Side-chain replacements in a minibinder against a TerB family tellurite resistance protein

The target is a TerB family tellurite resistance protein from a Bacteroidota bacterium, possibly a single domain of it.

Target sequence: MEQKDYILREVEKIGVMLQYLLGKMMPAKSVEEKKDISEEINNELFENIGYDIRSLLKIQKKEFNEIFKYNKGFNLENIELLAELLYKISQKKLNNSKEILQKSLELYEFVNKAGKTFSFDREKQIDKIKNEL

Starting binder sequence: DNMTIDELKAAIRELAETPGQEAELKRLARVLHEKLLASPISSSEFVSGRITINVGLGIKRANQ

A model of the two together, with the target as the first chain:
């Protein structure tokens, strides 16, 4: 009973953090704004999930199941939000943008495989990313 | 810092059992994070270090 309440709170906490970061992904006006946003994203990700962008890039897709089972706040919806965040970060064309874009694709594809569900919007995003790589 | 990856893992696990150590746990978790990124280690050691960082940050498995 209370275990489900704890899981729902963790799912909400991660989802709120990711949506907050997504809301900050507006077009940057200067190099200083791009750097400030990137630093905030890395700090928020590390504090909430134990990864920053650098360590996320080192995770191999075959490790996703193991890594996500140790954080119950990562349901498939939150994993897709993380994929969307990485996509938007890659669009800022900073260092490692292609590697970040590839990781976004791997997470979207993981959601497809693990969820065993279809989403027109997710398929369109996957096709878009594949064309941009 | 002068601690090895194994020493950092052990320190984090020990401190996680002690109340009131959140600031030190976060500090050690960041140190371990940087060492894992800088070190030529196996995929399994990287994942093990990531799990230890989650312990230090208080990120818990809800079903255990």
């Amino acid at each position: 009973m209370e275990q489900k309440d704890y899981i729902l709170r963790e799912v909400e906490k991660i989802g709120v953090m990711l949506q907050y970061l997504l809301g900050k992904m507006m077009p940057a006006k200067s190099v200083e704004e791009k750097k400030d946003i990137s630093e905030e994203i890395n700090n928020e990700l590390f504090e909430n999930i134990g990864y920053d962008i650098r360590s996320l890039l080192k995770i191999q897709k075959k490790e996703f199941n193991e890594i996500f089972k140790y954080n119950k706040g990562f349901n498939l919806e939150n994993i897709e939000l993380l994929a969307e965040l990485l996509y938007k970060i890659s669009q800022k064309k900073l260092n490692n943008s292609k590697e970040i874009l590839q990781k976004s694709l791997e997470l979207y594809e993981f959601v497809n495989k693990a969820g065993k569900t279809f989403s027109f919007d997710r398929e369109k995003q996957i096709d878009k990313i594949k064309n941009e790589l | 810092d002068n601690m090895t990856i194994d020493e950092l893992k052990a320190a984090i696990r020990e401190l996680a059992e002690t109340p009131g150590q959140e600031a030190e746990l976060k500090r050690l978790a960041r140190v371990l994070h940087e060492k894992l990124l800088a070190s030529p280690i196996s995929s399994s050691e990287f994942v093990s270090g990531r799990i230890t960082i989650n312990v230090g940050l208080g990120i818990k498995r809800a079903n255990q």

Every structure and every effect on binding described here comes from computation, not experiment.

In the first step, p.Leu37Asn is strongly disfavored by the calculation. Leu37, in the binder's second helix, rests against target Arg54, Ser55 and Lys58, whereas the variant cannot be placed reliably. A polar amide is probably a poor partner for the aliphatic stems of these basic residues. The starting design remains the current lead.

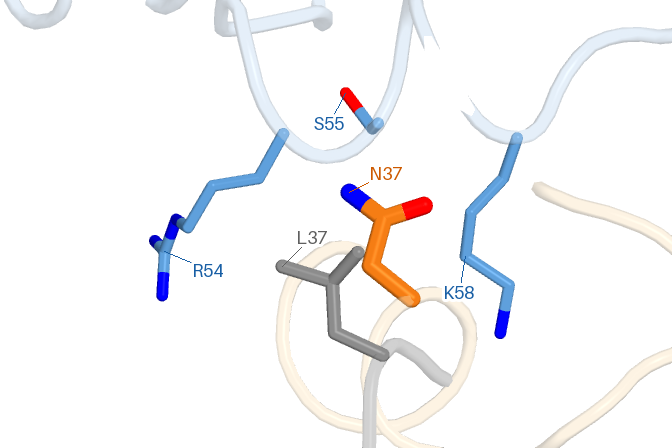
Binder p.Leu37Asn overlaid on the earlier pose near Arg54, Ser55 and Lys58, with the old side chain gray, the new one orange and target residues blue. Each close-up shows one of several predicted models, with close polar atoms joined by dashes; a bond that most other predictions lack is treated as absent in the text.

The replacement p.Glu34Ala comes out far behind in the prediction and is dropped. Glu34, on the same helix, forms a salt bridge with target Arg54 while lying near the like-charged Asp52. Alanine yields no dependable complex, suggesting that the bridge outweighs the repulsion.

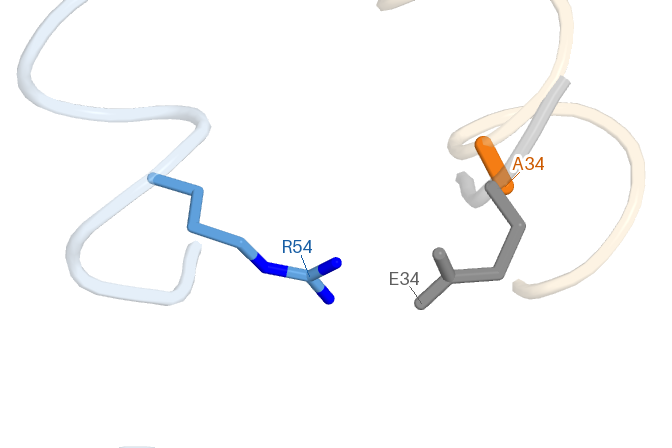
Binder p.Glu34Ala overlaid on the earlier pose beside target Arg54.

With p.Arg61Phe, the design falls far behind in the prediction. Arg61, late in the binder's third helix, leans on target Tyr70. Although phenylalanine could in principle stack there, the variant's placement is uncertain, so the site may need arginine's reach or charge. Arginine stays.

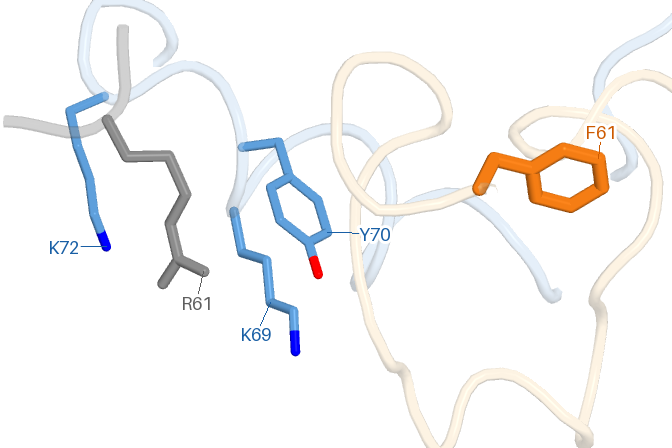
Binder p.Arg61Phe overlaid on the earlier pose near target Lys69, Tyr70 and Lys72.

The calculation favors p.Met3Arg/p.Ala62Met, which becomes the current lead. Binder position 3, in a loop, has no persistent target contact with either residue. Near the end of the third helix, Ala62 meets target Tyr6 and Lys72, and methionine extends this packing to Gln3 and Ile7. The added nonpolar surface may help, but neither replacement is tested alone.

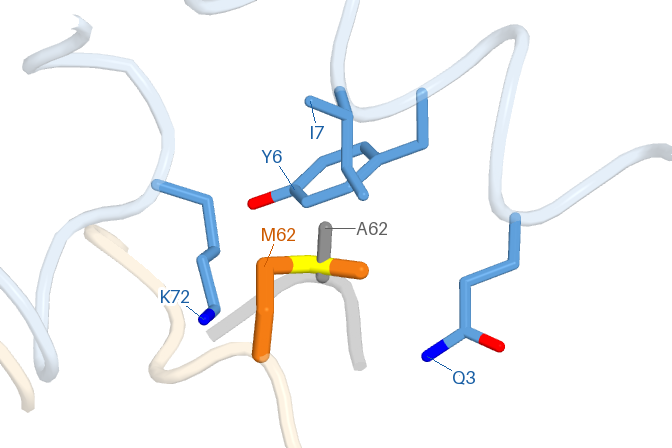
Binder p.Ala62Met with target Gln3, Tyr6, Ile7 and Lys72.

Next, p.Ile53Val is heavily disfavored by the calculation and is set aside. Ile53, in the third helix, lies against the target's Phe46 ring. Valine is just one carbon smaller, yet no credible binding arrangement emerges, which suggests that this hydrophobic contact needs the longer side chain.

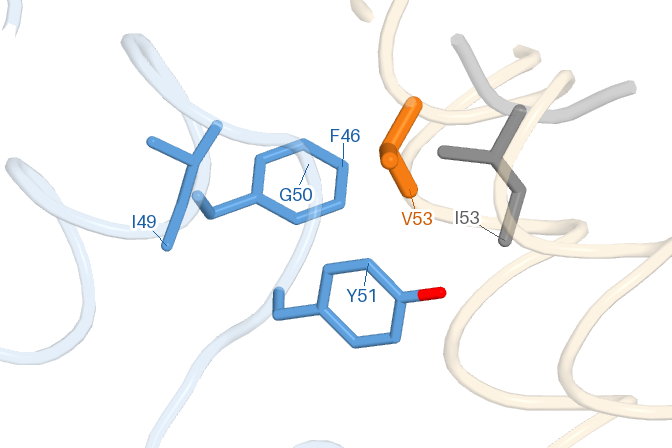
Binder p.Ile53Val with target Phe46, Ile49, Gly50 and Tyr51.

The third-helix pair p.Asn54Tyr/p.Leu57His comes out behind the current lead in the prediction and is not kept. Binder Asn54 contacts target Tyr70, and tyrosine adds Asn71. However, His57 only grazes target Phe46 and Glu47, where leucine sits firmly against Phe46, and binder Ile59 loses target Ile49. Looser packing is a plausible cause, though either replacement could be responsible.

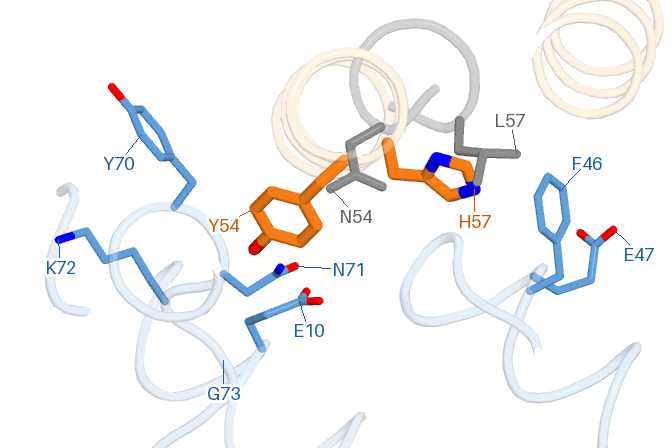
Binder p.Asn54Tyr/p.Leu57His with target residues including Phe46, Glu47, Tyr70 and Asn71.

The calculation strongly disfavors p.Leu37Ile, so leucine is retained. The packing on target Arg54, Ser55 and Lys58 gives way to an unreliable model. Since asparagine and the equally hydrophobic isoleucine both fare poorly, the site appears to need leucine's shape as well as its nonpolar character.

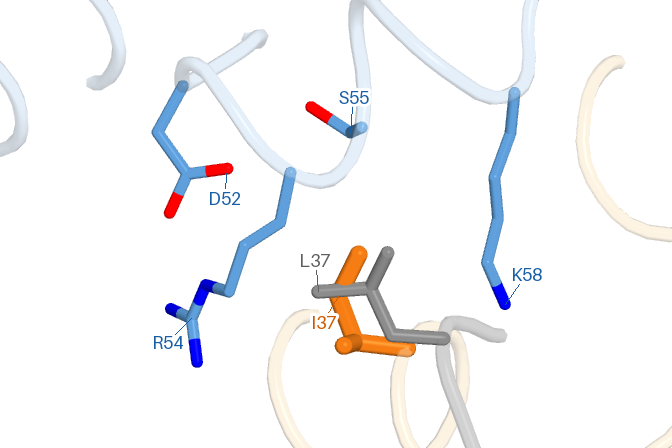
Binder p.Leu37Ile with target Asp52, Arg54, Ser55 and Lys58.

For p.Leu57Ile/p.Arg61Gln, the design comes out behind in the prediction, and the current lead stands. Isoleucine preserves leucine's contact with target Phe46, but glutamine gives up arginine's hold on Tyr70, and binder Met62 loses target Gln3. This agrees with a role for Arg61, without isolating it.

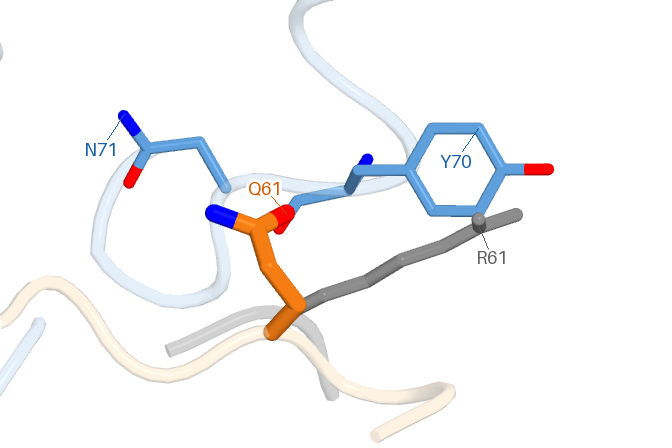
Binder p.Arg61Gln with target Tyr70 and Asn71.

The replacement p.Leu36Ile lands far behind in the prediction and is discarded. Leu36, in the second helix, merely brushes target Lys58, so its contacts do not explain why the variant has no trustworthy placement. Branching close to the backbone may disturb the binder's own helix or core.

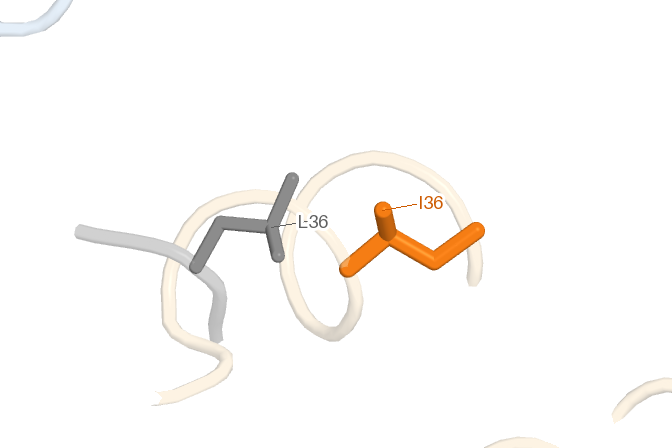
Binder p.Leu36Ile overlaid on the earlier pose, with no target residue close enough to draw.

In the next step, p.Arg50Ser is sharply disfavored by the calculation and is not adopted. Arg50, in the third helix, hydrogen-bonds to target Tyr51 and lies along Tyr51 and Ile67. Serine produces no convincing complex and is probably too short to cover this surface.

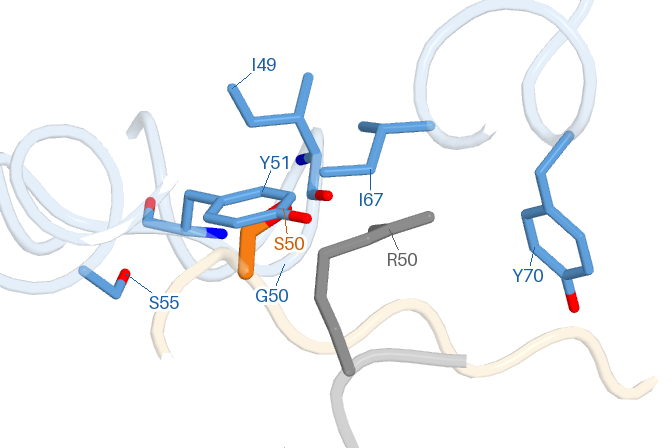
Binder p.Arg50Ser overlaid on the earlier pose near target residues including Tyr51, Ser55 and Ile67.

The combination p.His33Trp/p.Arg50Thr comes out far behind in the prediction, leaving the current lead unchanged. His33, in the second helix, nestles among target Phe46, Asp52 and Ser55 and hydrogen-bonds to Ser55. The variant cannot be positioned with confidence. Tryptophan may crowd that space, while threonine, like serine, may fall short of target Tyr51; the effects cannot be separated.

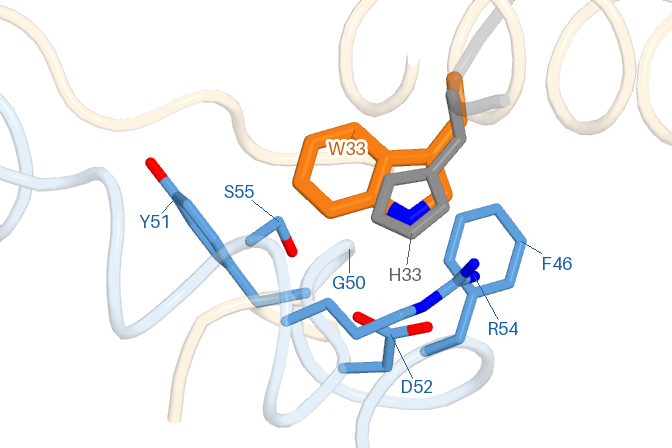
Binder p.His33Trp overlaid on the earlier pose near target residues including Phe46, Asp52 and Ser55.

With p.Gly58Ala, the design comes out ahead in the prediction and becomes the current lead. Glycine makes no lasting target contact, and alanine only skims target Tyr6 and Glu10, so the gain may reflect a steadier third helix. Elsewhere, binder Ala29 gains target Phe46, and binder Phe46 gains target Ile59. Binder His33 leaves Ser55 and hydrogen-bonds to Asp52, while binder Glu34 is no longer close to that acid.

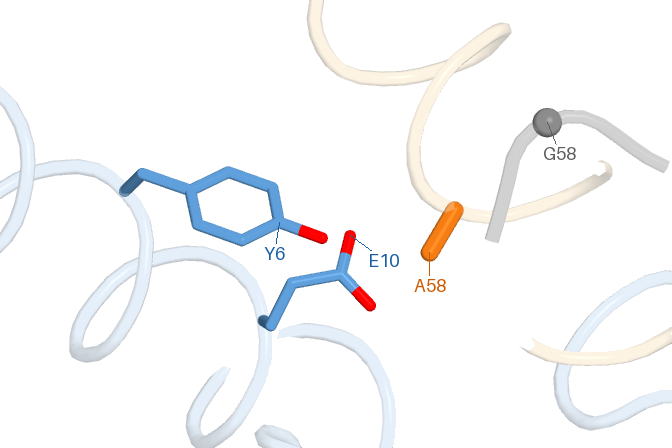
Binder p.Gly58Ala with target Tyr6 and Glu10.

The calculation heavily disfavors p.Ile51Glu, which is not carried forward. Ile51, in the third helix, packs against target Glu66 and Tyr70, whereas glutamate keeps only Tyr70, plausibly because Glu66 repels it. Binder Phe46, Val47 and Ile53 also lose their contacts with target Ile59, Glu66 and Gly50, respectively.

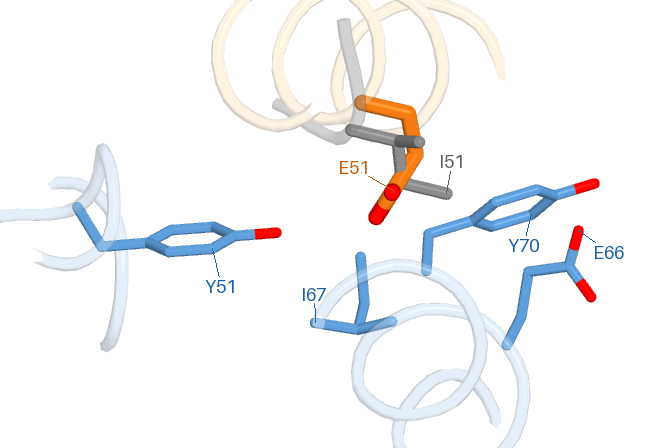
Binder p.Ile51Glu with target Tyr51, Glu66, Ile67 and Tyr70.

The pair p.Phe46Glu/p.Met62Val falls far behind in the prediction and is also left out. The binder's Phe46, early in the third helix, covers target Ser55, Lys58 and Ile59, and Met62 rests on target Tyr6. No reliable complex is obtained. Exchanging an aromatic ring for a charge could be costly despite the nearby lysine, but valine may contribute too.

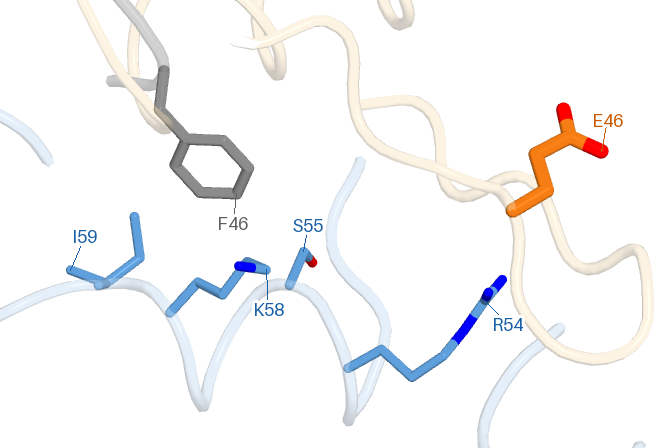
Binder p.Phe46Glu overlaid on the earlier pose near target Arg54, Ser55, Lys58 and Ile59.

The replacement p.Arg50Met is strongly favored by the calculation and gives a new current lead. Arginine at this stage hydrogen-bonds to the backbone of target Gly50 and packs against Tyr51 and Ser55; methionine keeps the packing without the bond. Binder His33 returns its hydrogen bond from Asp52 to Ser55, and binder Ile51 gains target Ile67. Taken with the serine result, this suggests that the site wants a long side chain, preferably uncharged.

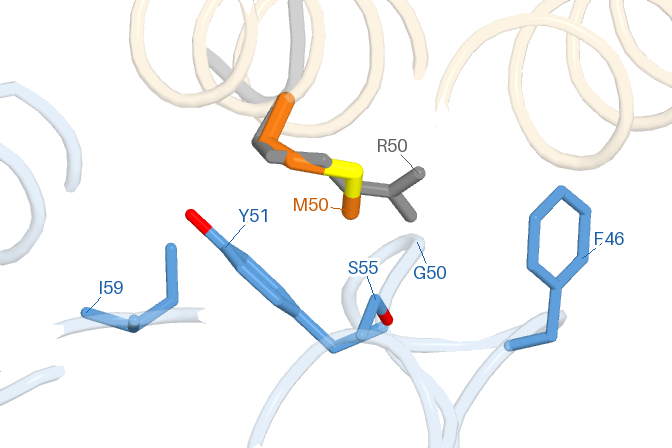
Binder p.Arg50Met with target Phe46, Gly50, Tyr51, Ser55 and Ile59.

With p.Ala38Arg, the design comes out level in the prediction, and alanine stays. Neither residue at this second-helix position consistently reaches the target, which may explain the tolerance. Binder Arg61 gains packing on target Glu10, while binder Val47, Ile51 and Ile53 lose Glu66, Ile67 and Gly50, respectively.

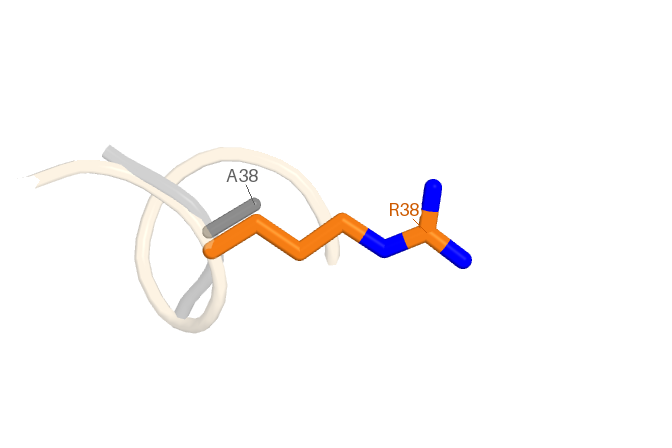
Binder p.Ala38Arg, with no target residue close enough to draw.

The calculation neither favors nor disfavors p.Leu57Arg/p.Met62Ala, so the current lead is kept. Leu57 now only lightly contacts target Phe46, Glu47, Ile49 and Gly50, whereas arginine forms a salt bridge and a backbone hydrogen bond with Glu47. Alanine has less contact with target Tyr6 than methionine does, and binder Ala29, Val47 and Ile51 lose some packing. The gains and losses may cancel.

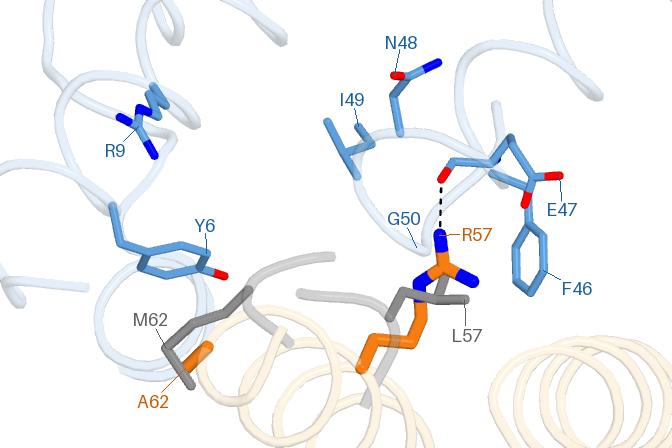
Binder p.Leu57Arg/p.Met62Ala with target residues including Tyr6, Phe46 and Glu47.

The best design overall carries p.Met3Arg/p.Arg50Met/p.Gly58Ala/p.Ala62Met. It comes out far ahead of the starting binder in the prediction, with a confidently modelled interface.

Final binder sequence: DNRTIDELKAAIRELAETPGQEAELKRLARVLHEKLLASPISSSEFVSGMITINVGLAIKRMNQ

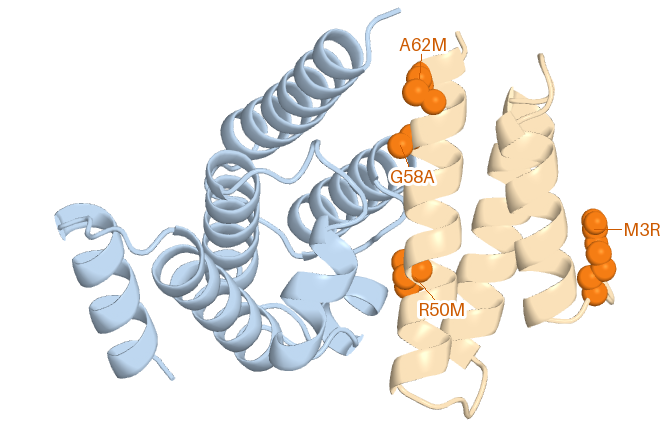
The final complex, with the target pale blue, the binder pale orange and side chains differing from the start as orange spheres.

Against this target, the predictions favor closely fitted nonpolar side chains on the binder's second and third helices. These are Leu37 against target Arg54 and Ser55, Met50 against Tyr51 and Ser55, Ile51 against Glu66, Ile67 and Tyr70, and Ile53 against the target's Phe46. The binder's own Phe46, His33 and Met62 also contribute packing, though they are changed only in pairs. Among polar residues, the predictions favor binder Glu34 opposite target Arg54, and binder Arg61, which finally forms a salt bridge with target Glu10. Binder Lys26 and Arg30 pair with target Glu47 but are untested. Alanine is favored over glycine at binder position 58.

The predictions disfavor shortening binder residue 53, a small polar residue at 50, an acid at 51, loss of the acid at 34, phenylalanine at 61, asparagine at 37, and even isoleucine in place of leucine at 36 or 37.